Designing an antibody against a HicB family antitoxin

The target is a type II toxin-antitoxin system HicB family antitoxin from Paraburkholderia.

Target sequence: MLINGHDAVVEFDPVTGIYHGEFTGLGNRVYFYGADEEQMVAEGRRALAMFLHQGECRGIDTKDSE

Starting antibody Fv, numbered sequentially along each chain: VH: EVQLQQSGPELEKPGASVKISCMASGYTDAVEVMNWVKQSNGKSLEWIGNIVVILDYVRYNQKFKDKATLTVDKSSSTAYMQLKSLTSEDSAVYYCARLLLDFRTDILAIYWGQGTSVTVSS VL: DIVMTQSPATLSVTPGDRVSLSCRASQSVGSYLHWYQQKSHESPRLLIKYATQSVIPSRFSGSGSGSDFTLSINSVEPEDVGVYYCQNVLSNPFTFGSGTKLEIK

Computed backbone of the complex, before any changes:
Amino acid sequence: MLINGHDAVVEFDPVTGIYHGEFTGLGNRVYFYGADEEQMVAEGRRALAMFLHQGECRGIDTKDSE
Amino acid sequence: EVQLQQSGPELEKPGASVKISCMASGYTDAVEVMNWVKQSNGKSLEWIGNIVVILDYVRYNQKFKDKATLTVDKSSSTAYMQLKSLTSEDSAVYYCARLLLDFRTDILAIYWGQGTSVTVSS
Amino acid sequence: DIVMTQSPATLSVTPGDRVSLSCRASQSVGSYLHWYQQKSHESPRLLIKYATQSVIPSRFSGSGSGSDFTLSINSVEPEDVGVYYCQNVLSNPFTFGSGTKLEIK
């Protein structure tokens, strides 16, 4: 599954009755859950955005402006 | 260890409603699902439904869909089950059962509350 | 609904006996079956998850898949008295069996 340009693996679990997803290119650090496909896409976008925002905050170094 | 504390015994008249609480302690990063189970005559177990806490996603056994309403208050870590239009057939012990599943490790745990007795008198 | 059929209904044993409790599903549940123990005046507790995975290393073991499942106790102790239930966890409703009561002669 592709969410905002990033690959994710999504699996259904019968015991909980929900889907769980993980972005493959980000290690074991970005997970999301949803009850249906629409919610999975929304939760995946939100989880990815939070991860990228944390990276931007931590990696916010001024480049020399030219 | 996870502890579940259910509300105390209920004695009700036919036609009344009752709301049973189940308070969970202990923080977890695992997916939390609160199940509700009816035990009749000290033996028969019936799954009523469950709620996936982080999603507020409820599943019901069709048999109980018009009898039970499941909710959760995340701020107090308390799950609730409301039973409406009580009859003598609703007299039973009701359990909450907290399922914790960590998809990262595939570790699953299930912990049961102490039970809440509901008695519907004539 | 998937009907879970447990047998025998009651099993009377002597301490030290090796016993087996049967659970059959009316439709395949794969490995999605849990076993619980309920002692008198207590809540159920999980013994075996996913048909074969023991929660705590113990005298209890689970076997089977699909439709036929067995809970084995390799040496019964007096503290094992209680009722044992299987549960379908593959599909809603997550039905329980009627239980097997284990008692000491």

All structures and outcomes here are computed predictions, and none is a measurement.

1. What follows from heavy-chain I to K at position 54 and L to F at position 101? I54, in CDR-H2, has no steady contact, while L101, in CDR-H3, rests on target T16. Prediction: a loss. No reliable pose emerges, so neither the added charge nor the larger ring can be singled out.

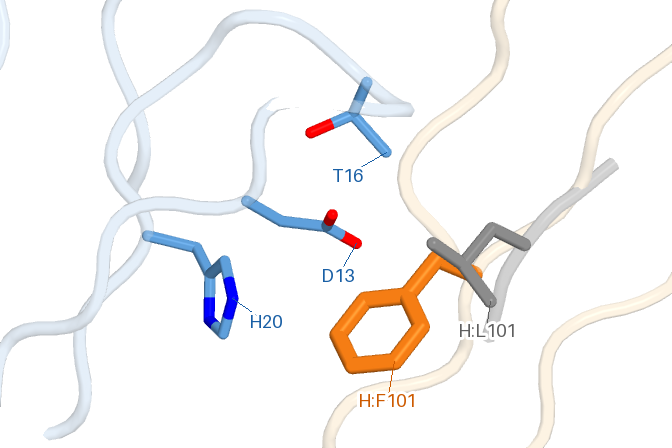
Heavy-chain L to F at position 101, with the old side chain gray, the new one orange and target D13, T16 and H20 blue. In every panel, a dashed line is a polar contact in that particular model; the text follows the consensus of the predictions, so the two can differ.

2. Light-chain Y50, in CDR-L2, lies against target V15. What does Y to E at position 50 do? Prediction: it is expected to hurt badly. The complex cannot be placed with confidence. A charged carboxylate is probably a poor substitute for a ring beside nonpolar valine.

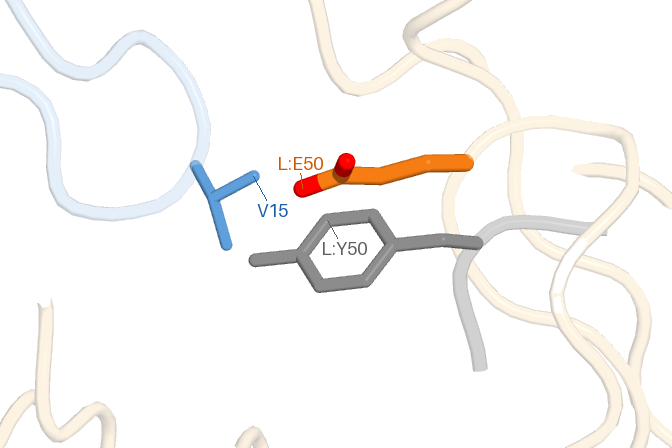
Light-chain Y to E at position 50, with target V15.

3. How about light-chain F to H at position 94, in CDR-L3, where the ring only grazes target P14 and V15? Prediction: a gain, making this the incumbent. H94 settles against V15, perhaps because a smaller, more polar ring fits better beside this target loop.

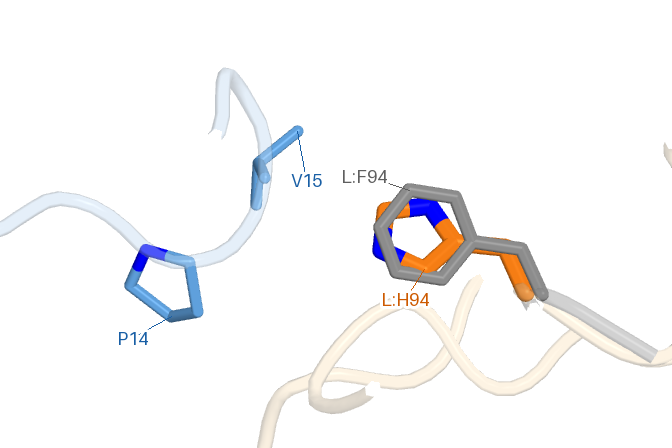
Light-chain F to H at position 94, with target P14 and V15.

4. What happens with heavy-chain V to I at position 53 and F to H at position 103? V53 has no lasting contact; F103, in CDR-H3, touches target D13, H20 and Y33. Prediction: little change, so the incumbent stays. I53 remains unengaged. H103 hydrogen-bonds to target H20 and meets Y31 and Y33, but leaves D13, and heavy-chain R104 loses target Y31. These exchanges may cancel.

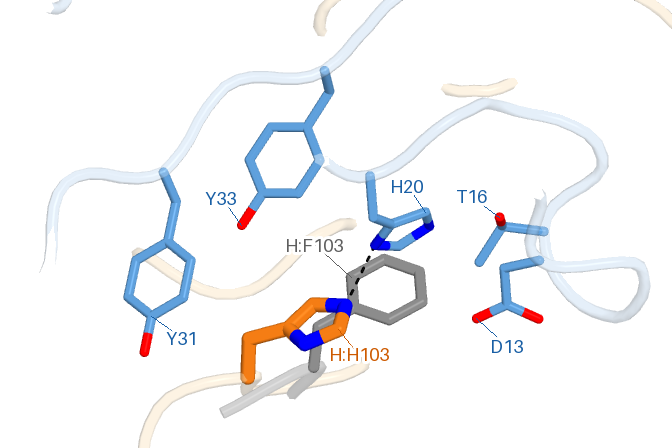
Heavy-chain F to H at position 103, with target D13, H20, Y31 and Y33.

5. Heavy-chain Y57, in CDR-H2, covers target I18 and A35, and light-chain L90, in CDR-L3, meets target P14. What of Y to F at position 57 with L to I at position 90? Prediction: an even result, and neither edit is kept. F57 retains both partners, suggesting the hydroxyl is dispensable, while I90 only brushes P14.

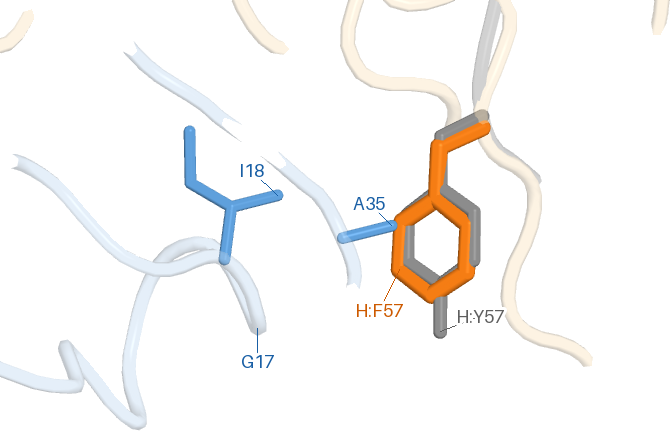
Heavy-chain Y to F at position 57, with target I18 and A35.

6. How does CDR-H2 take heavy-chain L to T at position 55 and R to H at position 59? L55 contacts target I18, Y33 and G34; R59 hydrogen-bonds to the target's V15 and T16 backbone and touches G17. Prediction: the pair is expected to hurt. T55 reaches only G34 and A35, H59 bonds to the G17 backbone instead, and heavy-chain Y57 loses I18. Either side chain may now be too short.

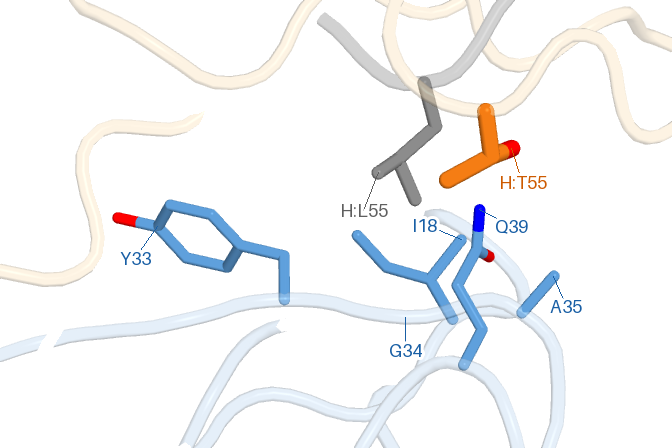
Heavy-chain L to T at position 55, with target I18, Y33, G34 and A35.

7. Heavy-chain V31, in CDR-H1, touches target Y33, and light-chain Y32, in CDR-L1, sits on target P14 and V15. What comes of V to Y at position 31 with Y to R at position 32? Prediction: a large loss, with no trustworthy pose. Crowding at the first site or charge against nonpolar residues at the second could be responsible.

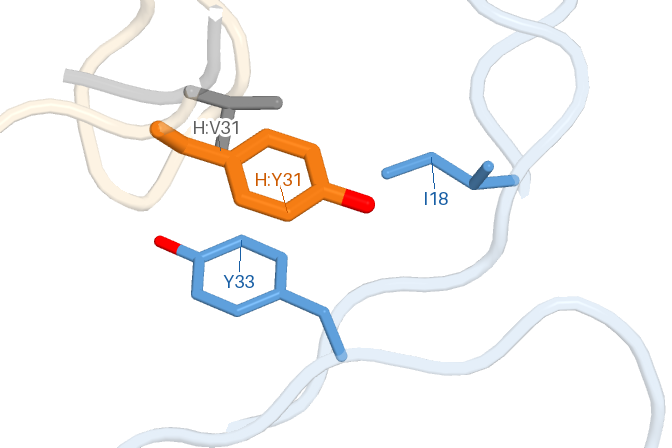
Heavy-chain V to Y at position 31, with target I18 and Y33.

8. What about heavy-chain L to D at position 99 and light-chain V to T at position 89? L99, in CDR-H3, skims target V15 and T16; V89, in CDR-L3, presses on V15. Prediction: a steep loss, despite new CDR-H2 contacts. Both replacements only graze V15. Polar groups there probably give up water without finding good partners, though the two effects cannot be separated.

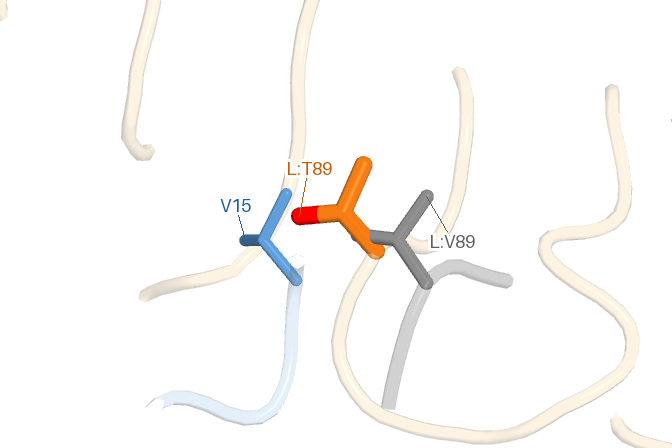
Light-chain V to T at position 89, with target V15.

9. What does heavy-chain Y to R at position 57 do to the contact with target I18 and A35? Prediction: this edit is expected to hurt. R57 keeps A35 and hydrogen-bonds to the target's G17 backbone, but lets go of I18. Since phenylalanine was tolerated in step 5, a ring against I18 seems worth more than that bond.

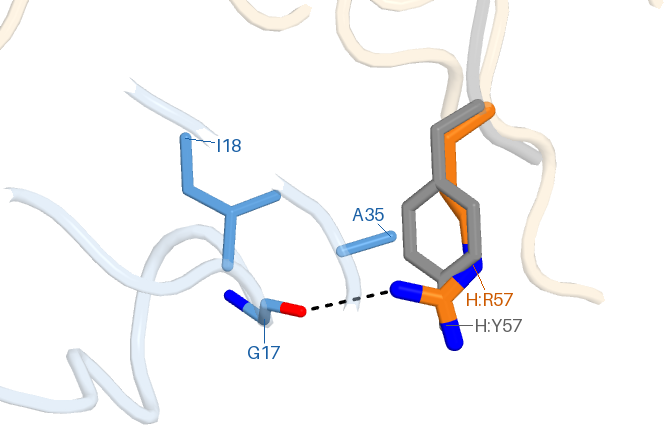
Heavy-chain Y to R at position 57, with target G17, I18 and A35.

10. Light-chain Y32 rests on target P14 and V15. How does Y to G at position 32 fare? Prediction: a large loss. Glycine makes no steady contact, likely leaving both nonpolar residues less covered. Losing the same ring may also have contributed in step 7.

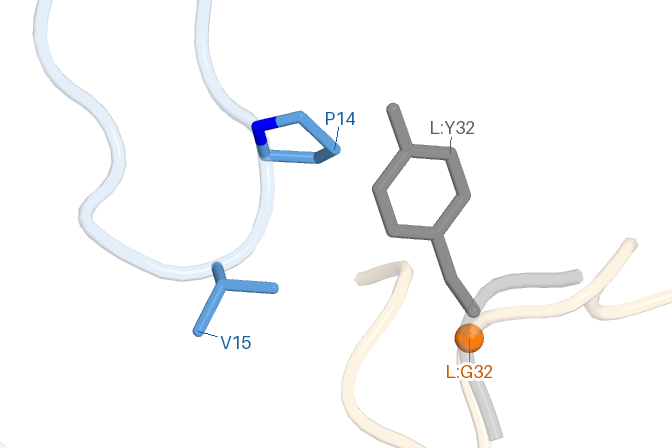
Light-chain Y to G at position 32, with target P14 and V15.

11. What results from heavy-chain I to F at position 54 and F to L at position 103? In the incumbent, I54 touches target Y33, and F103 touches target D13, H20 and Y33. Prediction: a gain, and both edits enter the incumbent. F54 spans target Y33 and helical E43, L103 lies on target H20 and Y31, and heavy-chain L55 reaches target Q39. Extending onto the helix may help, but neither edit can be credited alone.

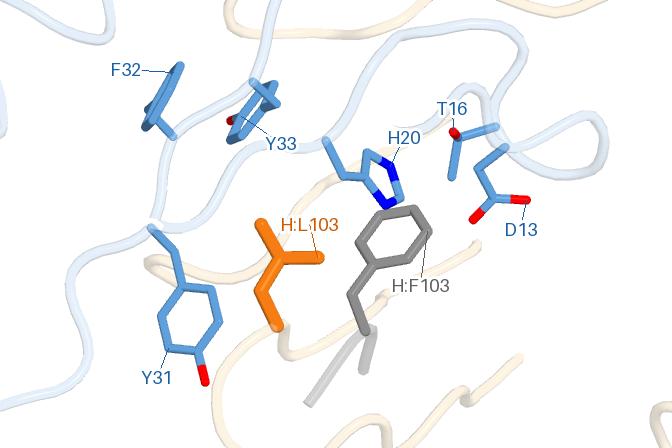
Heavy-chain F to L at position 103, with target D13, H20, Y31 and Y33.

12. Heavy-chain L101 now only skirts target D13, T16 and H20. What does L to I at position 101 bring? Prediction: a loss. I101 grazes D13 and T16, and heavy-chain L103 gains contacts, but heavy-chain F54 and L55 leave the target helix. Branching closer to the backbone may shift the loop and the pose with it.

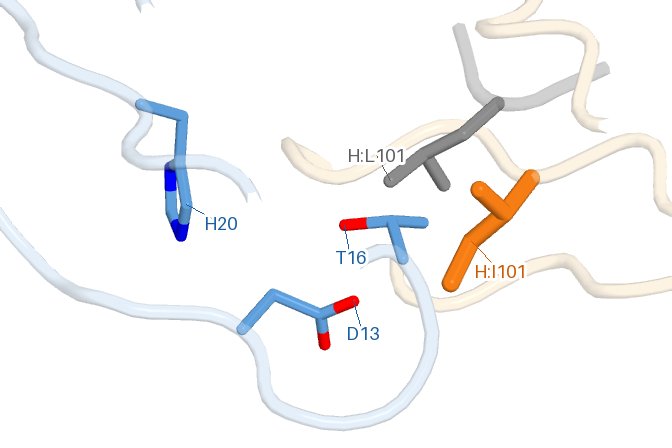
Heavy-chain L to I at position 101, with target D13, T16 and H20.

13. In the incumbent, light-chain H94 touches target V15 and hydrogen-bonds to the P14 backbone. What follows from H to M at position 94? Prediction: no clear difference, so histidine stays. M94 contacts both only lightly, so the bond appears optional. The contacts do not explain why methionine matches histidine when phenylalanine did not.

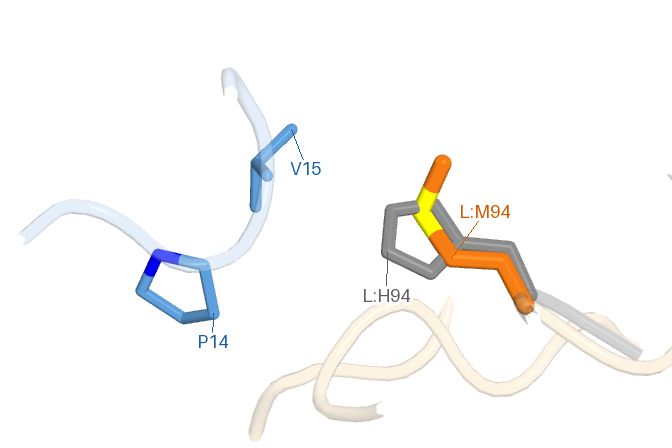
Light-chain H to M at position 94, with target P14 and V15.

14. How does heavy-chain L to V at position 108 play out, where this CDR-H3 leucine just brushes target V15? Prediction: it is expected to hurt. V108 has no stable contact. Others appear nearby, but the helix contacts vanish and heavy-chain L103 leaves target H20. The leucine may support the loop's shape.

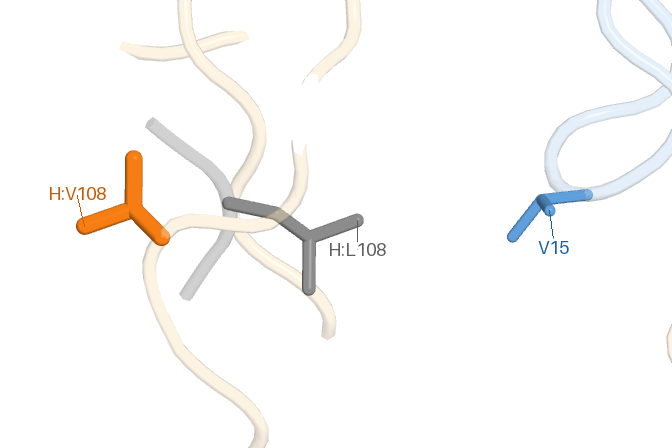
Heavy-chain L to V at position 108, with target V15.

15. Heavy-chain V31 meets target Y33, while heavy-chain R59 bonds to the target's P14 and V15 backbone and touches G17. What of V to K at position 31 with R to T at position 59? Prediction: a loss. K31 keeps Y33, but T59 merely grazes target T16, and the helix contacts disappear. A new salt bridge from heavy-chain R104 to target E22 does not compensate. As in step 6, arginine's reach may be missed.

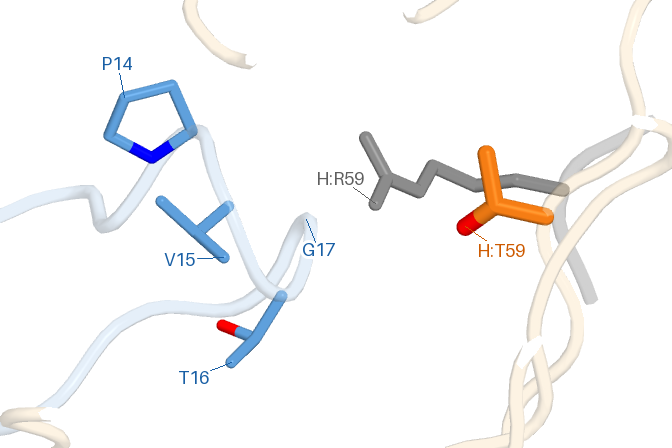
Heavy-chain R to T at position 59, with target P14, V15, T16 and G17.

16. What happens in CDR-H3 with heavy-chain L to F at position 99 and R to K at position 104? L99 lightly touches target V15 and T16, and R104 leans on target Y31. Prediction: the pair is expected to hurt. F99 presses on V15 and K104 retains Y31, yet heavy-chain F54 loses target E43, and heavy-chain L55 loses target I18 and Q39. Extra bulk may displace the pose, though either edit could be responsible.

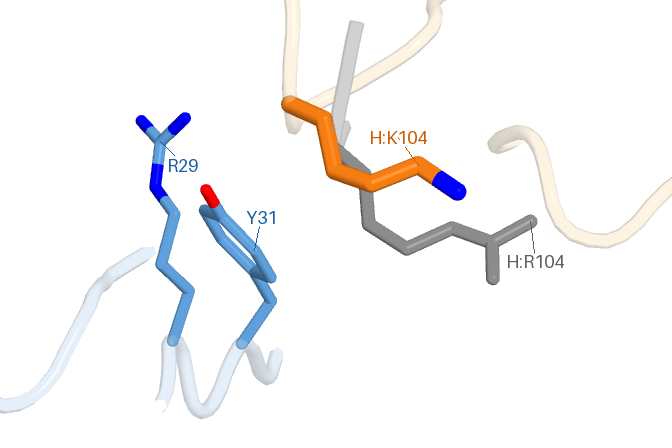
Heavy-chain R to K at position 104, with target R29 and Y31.

The best design comes from step 11 and carries light-chain H94 with heavy-chain F54 and L103. It is a large predicted gain over the start, with a moderately confident interface.

Final sequence: VH: EVQLQQSGPELEKPGASVKISCMASGYTDAVEVMNWVKQSNGKSLEWIGNIVVFLDYVRYNQKFKDKATLTVDKSSSTAYMQLKSLTSEDSAVYYCARLLLDLRTDILAIYWGQGTSVTVSS VL: DIVMTQSPATLSVTPGDRVSLSCRASQSVGSYLHWYQQKSHESPRLLIKYATQSVIPSRFSGSGSGSDFTLSINSVEPEDVGVYYCQNVLSNPHTFGSGTKLEIK

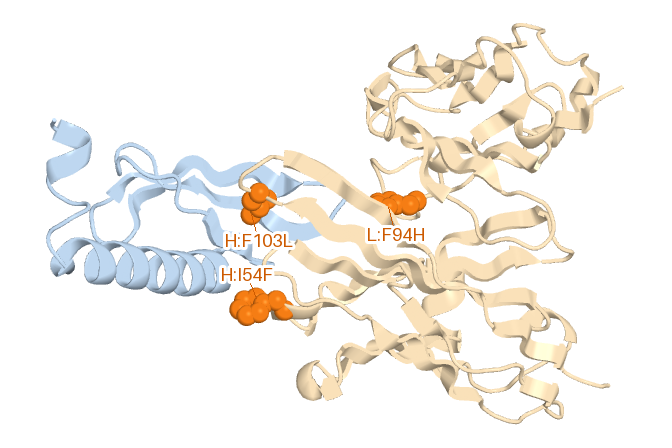
The final complex, with the target pale blue, the antibody pale orange and side chains that differ from the start as orange spheres.

The predictions favor nonpolar cover for the target's P14 and V15 loop: rings at light-chain 32 and 50, aliphatic side chains at light-chain 89 and 90, and histidine or methionine at light-chain 94. Heavy-chain R59 supplies a long hydrogen-bond donor to that loop's backbone.

Around target I18, Y33 and A35, they favor heavy-chain V31, V52, F54, L55 and a ring at 57, with F54 and L55 extending to the target helix. Heavy-chain L103 and R104 cover target Y31, with L103 also on H20.

They disfavor acidic groups beside target V15, stripping away the rings, and reshaping heavy-chain leucines 99, 101 and 108, however slight their contacts look. A new hydrogen bond or salt bridge is not expected to help when it comes at the cost of existing packing.